Designing a minibinder against a Sphingomonas cytoplasmic protein

The surface that the binder covered on its target, a cytoplasmic protein from Sphingomonas, was mostly helical, with contributions from loops and a strand. It combined nonpolar phenylalanine, leucine, alanine and proline side chains with polar ones, including aspartates.

The target sequence was: MDDTARVWTIGRLAEALGAGEHSAELSVERVGDVLRVTMHEHGDLAVFLSVAGEQIVVSSLLWPVAEMDDAAAFNHFLLKAQKLVPLSNFAITEVDGREYYELIGELSIESTLRTILIELRVLAHNALDAAADLRHAFAAA

The starting minibinder, 91 residues long, was: MKSLRDRASLAVFLLKRFFRWNGLDEDILSVLTSFAKNGGSLEEAFEEIRDEIFEIFEILEEFGDSEQAKELRELLEEFLDYLEEEYRKRR

Computed backbone of the complex, before any changes:
């Protein structure tokens, strides 16, 4: 038995997720060491996968922090509420010098494909609902 | 983060997570969702919003000592208090 057969690499992820049995649900494009997964049942939302050490990082970009009327209060709310948001965490990341909210998840590189698919679906669902429910209510005028 | 609508939006987002994860009917949240999204006259909507909140309380009651249900009940109790105060101010 190959000792490495039980852990994911970005190449193994691309091959497994790109298999034809998943093509109605998602499509996969490899961009360097990152996978861009398009979730067809979630408005073609882009979800990104990467491998960092012993974890798979799953991420979807939300909206700029600068859109918030009171970002400090909103951030405090997010930290208090995160345990009610399954399989997803809110974070802030920087893209081209601007801060964005991001929804992220982390999985072991030893996770089953089934667990990875569940994470992709739940995170995509949470991201769409966050944009629909939270972005507009707290946006600056 | 102090407006009634902002508070409603936060509540709706979290309630939708709980309802979806537990296979519950999200249409139960429709009045609160519409108010959060569209606003409207609190004087005209108050009783419908309050009645829906009480229906949600009954549903959460069925989850007993669930930590998520307890946190949602507390959030909704705070929201209801704020809703009633805002209604009083507008009369």
């Amino acid at each position: 038995m190959d000792d490495t057969a039980r852990v994911w690499t970005i190449g193994r992820l691309a091959e497994a997720l790109g298999a034809g049995e998943h093509s109605a649900e998602l499509s996969v494009e490899r961009v360097g060491d990152v996978l861009r997964v398009t979730m067809h049942e979630h408005g073609d939302l882009a979800v990104f996968l990467s491998v960092a050490g012993e974890q798979i990082v799953v991420s979807s970009l939300l909206w700029p922090v600068a859109e918030m009327d009171d970002a400090a209060a909103f951030n405090h709310f997010l930290l208090k509420a995160q345990k009610l948001v399954p399989l997803s965490n809110f974070a802030i990341t920087e893209v081209d010098g601007r801060e964005y909210y991001e929804l992220i998840g982390e999985l072991s590189i030893e996770s089953t494909l089934r667990t990875i698919l569940i994470e992709l679906r739940v995170l995509a669902h949470n991201a769409l609902d966050a944009a629909a429910d939270l972005r507009h209510a707290f946006a600056a005028a | 983060m102090k407006s009634l609508r902002d508070r409603a939006s936060l509540a709706v987002f979290l309630l939708k997570r709980f309802f979806r994860w537990n296979g519950l009917d999200e249409d139960i949240l429709s009045v609160l969702t519409s108010f959060a999204k569209n606003g409207g006259s609190l004087e005209e909507a108050f009783e419908e919003i309050r009645d829906e909140i009480f229906e949600i309380f009954e549903i959460l009651e069925e989850f007993g000592d669930s930590e998520q249900a307890k946190e949602l009940r507390e959030l909704l109790e705070e929201f209801l208090d704020y809703l009633e105060e805002e209604y009083r101010k507008r009369r």

Every structure and every effect on binding described here came from computation rather than experiment.

At the start, the binder's first helix laid Leu10, Phe13, Leu14 and Trp21 against the target, while its Lys16, Arg17 and Arg20 paired with target aspartates. The fourth helix covered the target's Leu84. Each trial mutated the binder and was compared with the reference, meaning the best design up to that point.

Trial 1 changed leucine 10 to isoleucine and glutamine 68 to arginine, and the design was predicted to bind more weakly. In the first helix, Ile10 kept the leucine's contacts with target Phe77 and Phe138 and added Ala137. In the fourth, Arg68 rested on target Leu84 as the glutamine had. Other contacts shifted, with gains as well as losses: binder Leu14, for example, left target Ala81. Isoleucine branches closer to the backbone than leucine and may have altered how the helix sat.

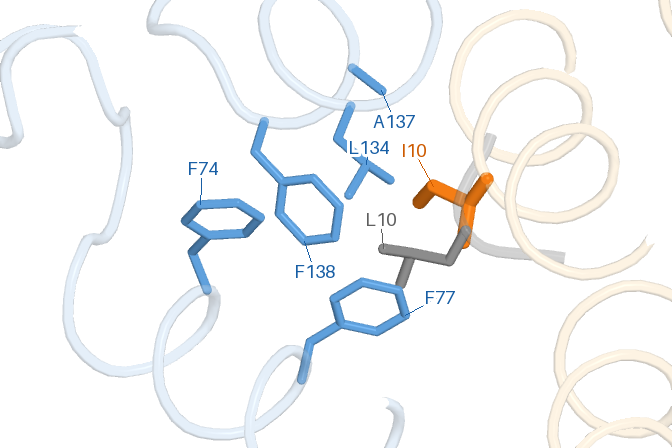
Leucine 10 to isoleucine is shown with the old side chain in gray, the new one in orange, and target residues, including Phe77, Ala137 and Phe138, in blue. Only one of the repeated predictions is pictured each time, with dashes for its possible hydrogen bonds; the description keeps to bonds found in a majority of the models.

Trial 2 changed arginine 17 to tyrosine and tryptophan 21 to glutamate, making binding far less likely by the model. Both original residues had reached from the first helix to target Pro86, and Arg17 had also formed a hydrogen bond to target Asn126 and a salt bridge with Asp129. The mutant could not be placed reliably. Removing a positive charge and adding a negative one near an acidic surface probably hurt, as might losing the broad tryptophan ring.

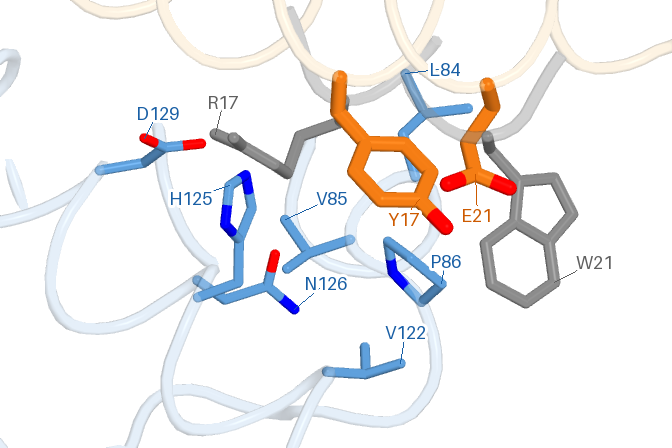
Arginine 17 to tyrosine and tryptophan 21 to glutamate appear beside target Pro86, Asn126 and Asp129.

In trial 3, valine 12 to tryptophan and phenylalanine 13 to isoleucine made the modelled interaction much weaker. Val12 had only grazed target Asp133, whereas Phe13 had nestled among target Phe90, Asp129, Ala130, Asp133 and Leu134. No dependable complex emerged. Isoleucine may have filled the ring's space poorly, although the bulky tryptophan next to it could also have interfered.

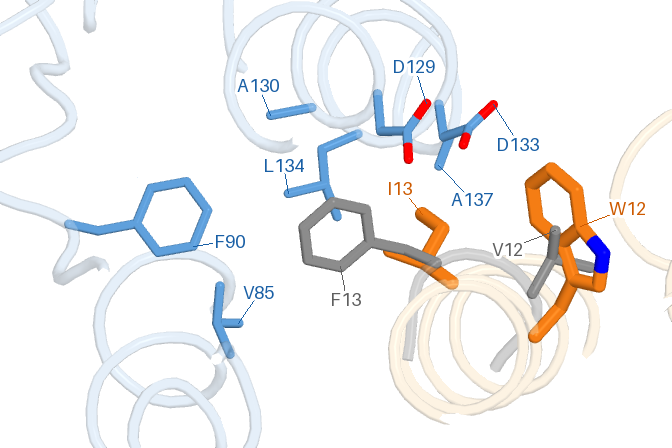
Valine 12 to tryptophan and phenylalanine 13 to isoleucine are drawn with target Phe90, Asp133 and Leu134.

Trial 4 paired phenylalanine 13 to lysine with leucine 14 to methionine, and predicted binding fell sharply. Leu14 had lain against target Ala81 and Leu84, but the new side chains had no trustworthy position. Methionine retained a nonpolar character, so the likelier problem was a flexible, charged lysine in the ring's partly hydrophobic site.

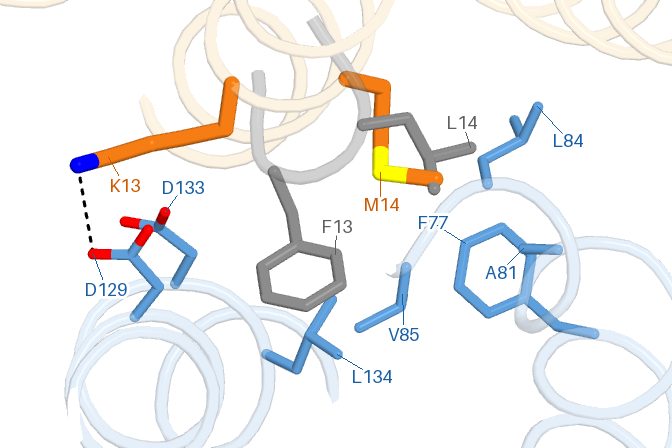
Phenylalanine 13 to lysine and leucine 14 to methionine are shown near target Ala81, Leu84, Asp129 and Leu134.

Trial 5 combined leucine 14 to methionine with leucine 72 to asparagine, and the model rated binding far less likely. The two leucines had converged on target Leu84 from the first and fourth helices. Without them the binder's placement was uncertain. A small polar amide was plausibly a poor cover for that greasy side chain, though methionine's share remained unknown.

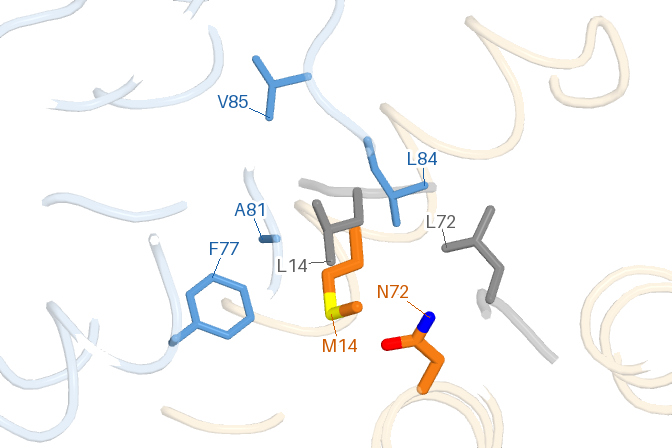
Leucine 14 to methionine and leucine 72 to asparagine appear with target Phe77, Ala81 and Leu84.

Trial 6 changed leucine 14 to tyrosine and leucine 72 to phenylalanine, and the design was predicted to bind far more weakly. The packing around target Leu84 gave way to an unresolved arrangement. Two rigid rings may have crowded a space that suited leucines, suggesting that shape mattered alongside hydrophobicity.

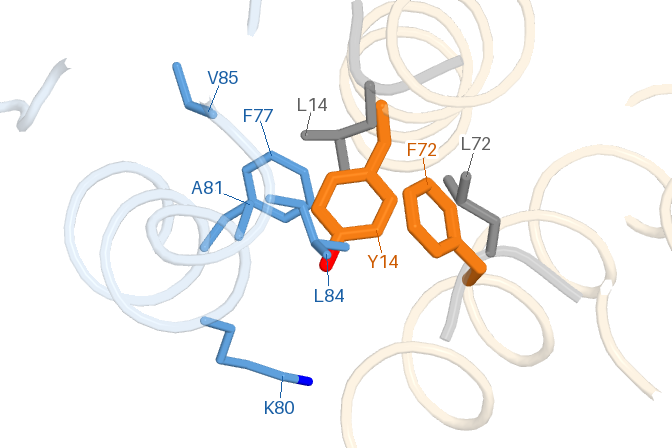
Leucine 14 to tyrosine and leucine 72 to phenylalanine are drawn beside target Phe77, Ala81 and Leu84.

In trial 7, aspartate 6 to leucine and lysine 16 to asparagine left predicted binding about the same. In the first helix, Leu6 kept the contact with target Phe138 and added Ala137, while Asn16 gave up the salt bridge to target Asp133. Elsewhere, new contacts included a salt bridge from binder Lys2 to target Asp69. Gains and losses may have cancelled, and the starting design remained the reference.

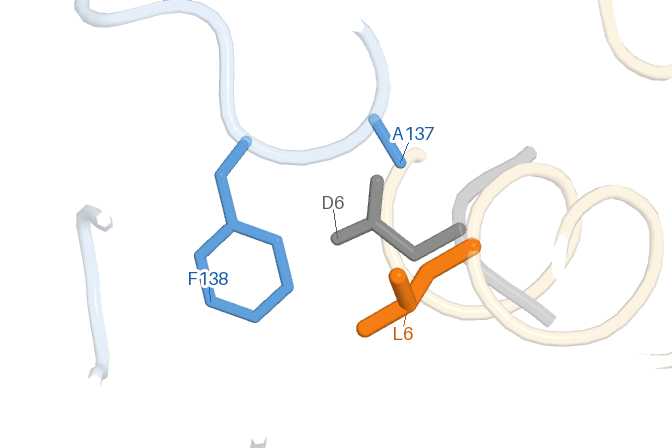
Aspartate 6 to leucine is shown with target Ala137 and Phe138.

Trial 8 changed lysine 2 to leucine and serine 9 to isoleucine, and the design was predicted to bind more tightly. Lys2, in the opening loop, had lacked a lasting partner, but Leu2 reached target Ala73 and Phe77. In the first helix, Ile9 settled on target Ala137 and Phe138, which the serine had merely brushed. Binder Leu75 also met target Phe77. The added nonpolar contact apparently outweighed the loss of the salt bridge from binder Lys16 to target Asp133. Both mutations entered the reference.

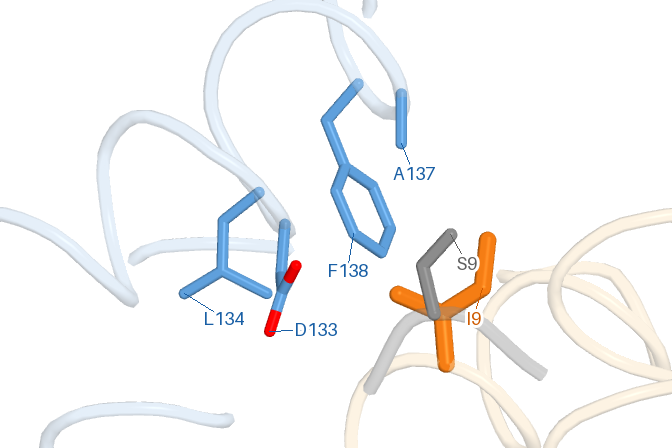
Serine 9 to isoleucine appears among target Asp133, Leu134, Ala137 and Phe138.

In trial 9, leucine 10 to valine and glutamate 58 to lysine greatly weakened the modelled interaction. Leu10 had touched target Phe74, Phe77 and Phe138, while Glu58, in the third helix, had no regular target contact. The model found no convincing fit. Valine may have been too short for the aromatic cluster, but the charge reversal could also have disturbed the binder.

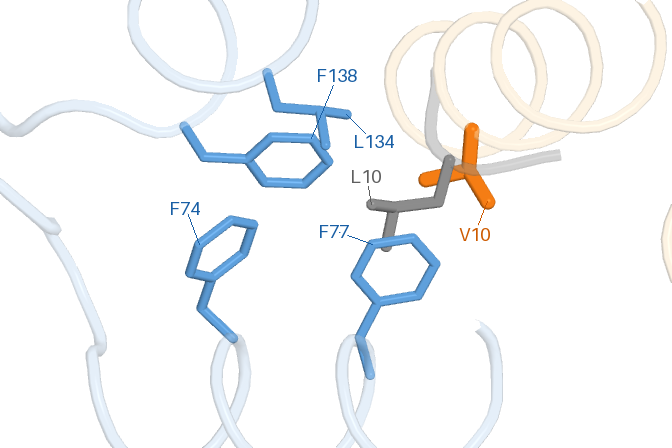
Leucine 10 to valine is drawn with target Phe74, Phe77, Leu134 and Phe138.

Trial 10 changed isoleucine 28 to lysine and serine 66 to aspartate, and binding was predicted to be much weaker. Neither position, in the second helix and a loop respectively, held on to the target before or afterward, so the contacts did not explain the result. An effect on the binder's own fold was one possibility.

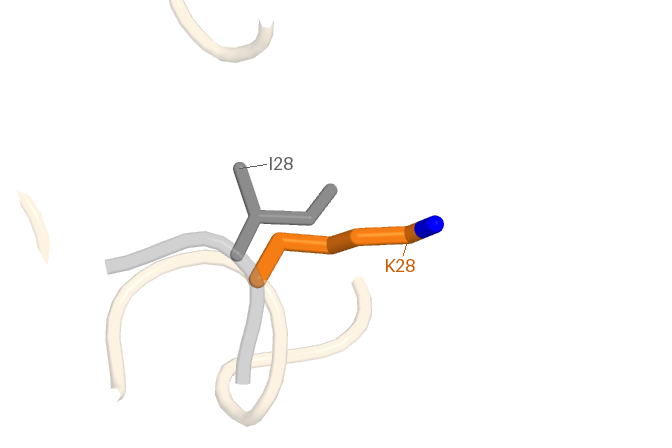
Isoleucine 28 to lysine is shown with no target residue close enough to draw.

Trial 11 joined glycine 64 to lysine with glutamine 68 to arginine, and the modelled interaction was essentially unchanged. Loop position 64 stayed free of the target, and Arg68 maintained contact with target Leu84, although binder Glu71 lost its own. Arginine therefore seemed tolerable at position 68, but neither mutation was kept.

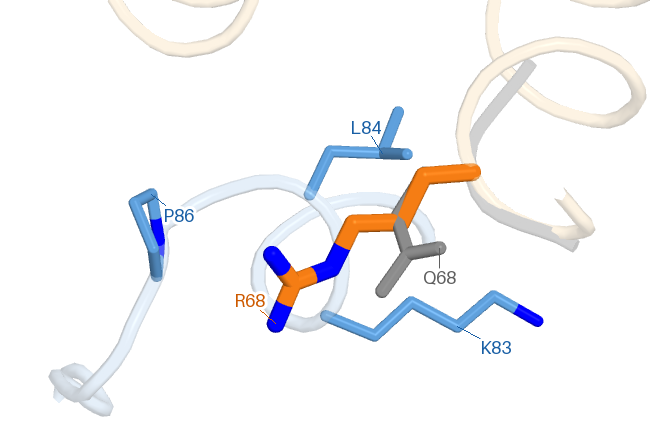
Glutamine 68 to arginine appears near target Lys83, Leu84 and Pro86.

Trial 12 changed leucine 10 to isoleucine and threonine 33 to valine, leaving the design far less likely to bind, by the model. Thr33, in the second helix, had made no stable target contact, and no reliable placement showed whether Ile10 still met the target's phenylalanines. Every replacement of Leu10 had accompanied a decline, which suggested a preference for leucine's shape, though none was tested alone.

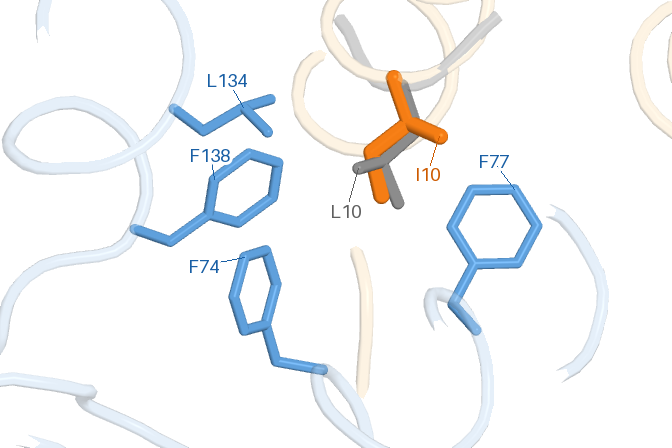
Leucine 10 to isoleucine is drawn beside target Phe74, Phe77, Leu134 and Phe138.

In trial 13, aspartate 6 to glycine and leucine 75 to arginine made the modelled interaction stronger. Gly6 only skimmed target Phe138, on which the aspartate had rested, and Arg75, in the fourth helix, kept the leucine's contact with target Phe77. These contacts offered no clear explanation, although arginine can lay its long chain and flat charged tip against an aromatic ring. Both mutations were carried forward.

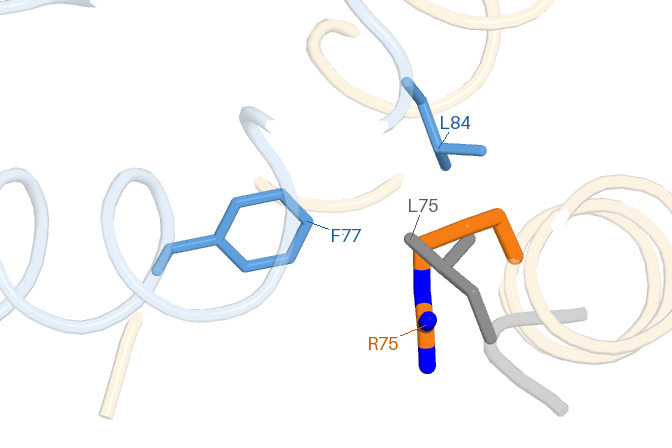
Leucine 75 to arginine is shown with target Phe77 and Leu84.

Trial 14 changed arginine 17 to glutamate and arginine 20 to tyrosine, and the design was predicted to bind much more weakly. Glu17 lost the hydrogen bond to target Asn126 and put a negative charge beside target Asp129, where the salt bridge had been. Tyr20 still leaned on target His125 but no longer hydrogen bonded to it. Charge repulsion and the lost polar bonds were the likely causes.

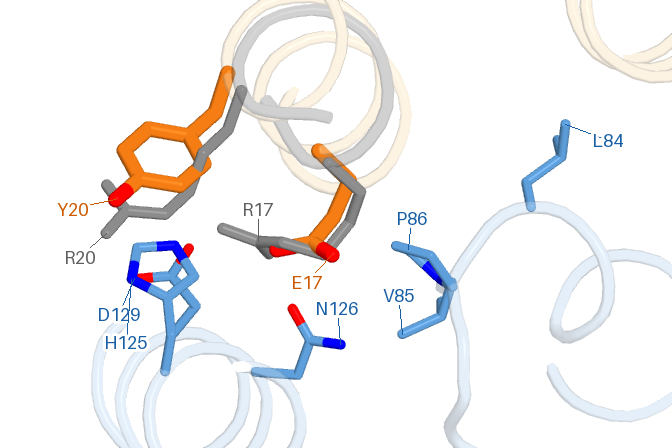
Arginine 17 to glutamate and arginine 20 to tyrosine appear with target Pro86, His125, Asn126 and Asp129.

Trial 15 combined aspartate 27 to arginine with glutamine 68 to arginine, and the model made binding far less likely. Gln68 had touched target Leu84, while Asp27, in the second helix, had no consistent target partner, and the mutant's position was indeterminate. The tolerance of Arg68 in trial 11 cast suspicion on position 27, but no contact accounted for the drop.

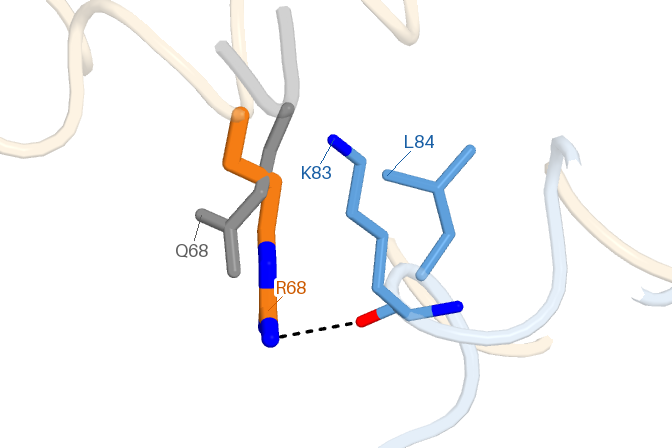
Glutamine 68 to arginine is drawn next to target Lys83 and Leu84.

In trial 16, leucine 2 to valine and phenylalanine 13 to threonine gave a much weaker modelled interaction. Leu2 had covered target Ala73, Phe77 and Phe138, and Phe13 had occupied its site by target Phe90 and Leu134. The smaller replacements yielded no credible complex, probably because they offered too little nonpolar surface.

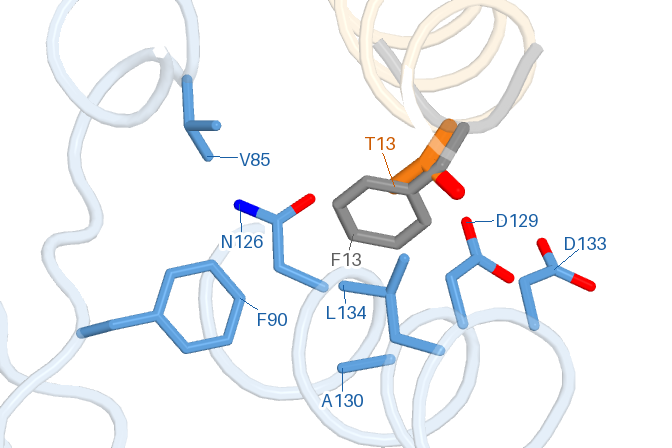
Phenylalanine 13 to threonine is shown among target Phe90, Asp129, Ala130 and Leu134.

Trial 17 changed leucine 4 to isoleucine and glutamate 67 to isoleucine, and tighter binding was predicted. Neither isoleucine, in the first and fourth helices respectively, engaged the target, and Glu67's salt bridge to target Lys83 disappeared. However, binder Ser3 gained a hydrogen bond to the backbone of target Ala140, and binder Arg5 met the same alanine, while binder Leu2 left target Ala73 and Phe77. The benefit may have come indirectly, through repositioning of the binder's amino terminus. This design became the reference.

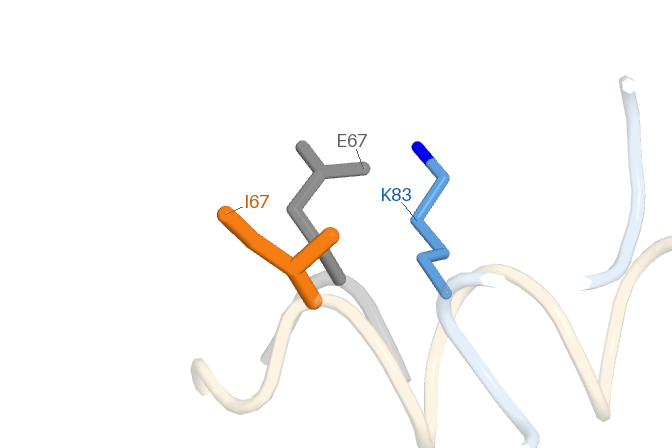
Glutamate 67 to isoleucine appears beside target Lys83.

The best design overall came from trial 17 and was predicted to bind far more tightly than the start, with a confidently modelled interface. It carried lysine 2 to leucine, leucine 4 to isoleucine, aspartate 6 to glycine, serine 9 to isoleucine, glutamate 67 to isoleucine and leucine 75 to arginine.

Its sequence was: MLSIRGRAILAVFLLKRFFRWNGLDEDILSVLTSFAKNGGSLEEAFEEIRDEIFEIFEILEEFGDSIQAKELRERLEEFLDYLEEEYRKRR

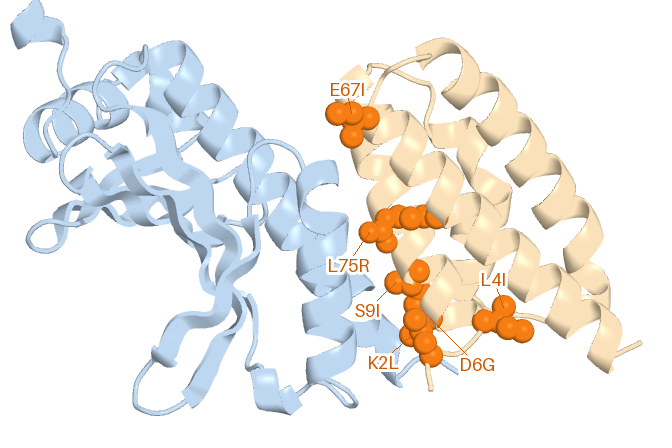
The whole final complex is shown with the target in pale blue, the binder in pale orange, and side chains that differ from the start as orange spheres.

The predictions favored a binder whose first helix carried most of the interface: leucine at position 10 against target Phe77, phenylalanine at 13 against target Ala130 and Leu134, leucine at 14 against target Ala81 and Leu84, and tryptophan at 21 over target Pro86. On the polar side, they favored arginine at 17 for target Asn126 and Asp129, and at 20 for target His125. Nonpolar side chains at binder positions 2 and 9 helped as a pair. In the fourth helix, the favored design kept Leu72 on target Leu84 and hydrogen bonded Arg75 to the backbone of target Lys80, whereas salt bridges to target Asp133 and Lys83 appeared dispensable.

Because mutations came in pairs, these individual preferences remained inferences. The predictions disfavored designs with isoleucine or valine at binder position 10, no aromatic ring at 13, replacements for the leucines at 14 and 72, or loss of the positive charge at 17. They also counselled caution over new positive charges at 27 and 28, even though those positions lay outside the interface.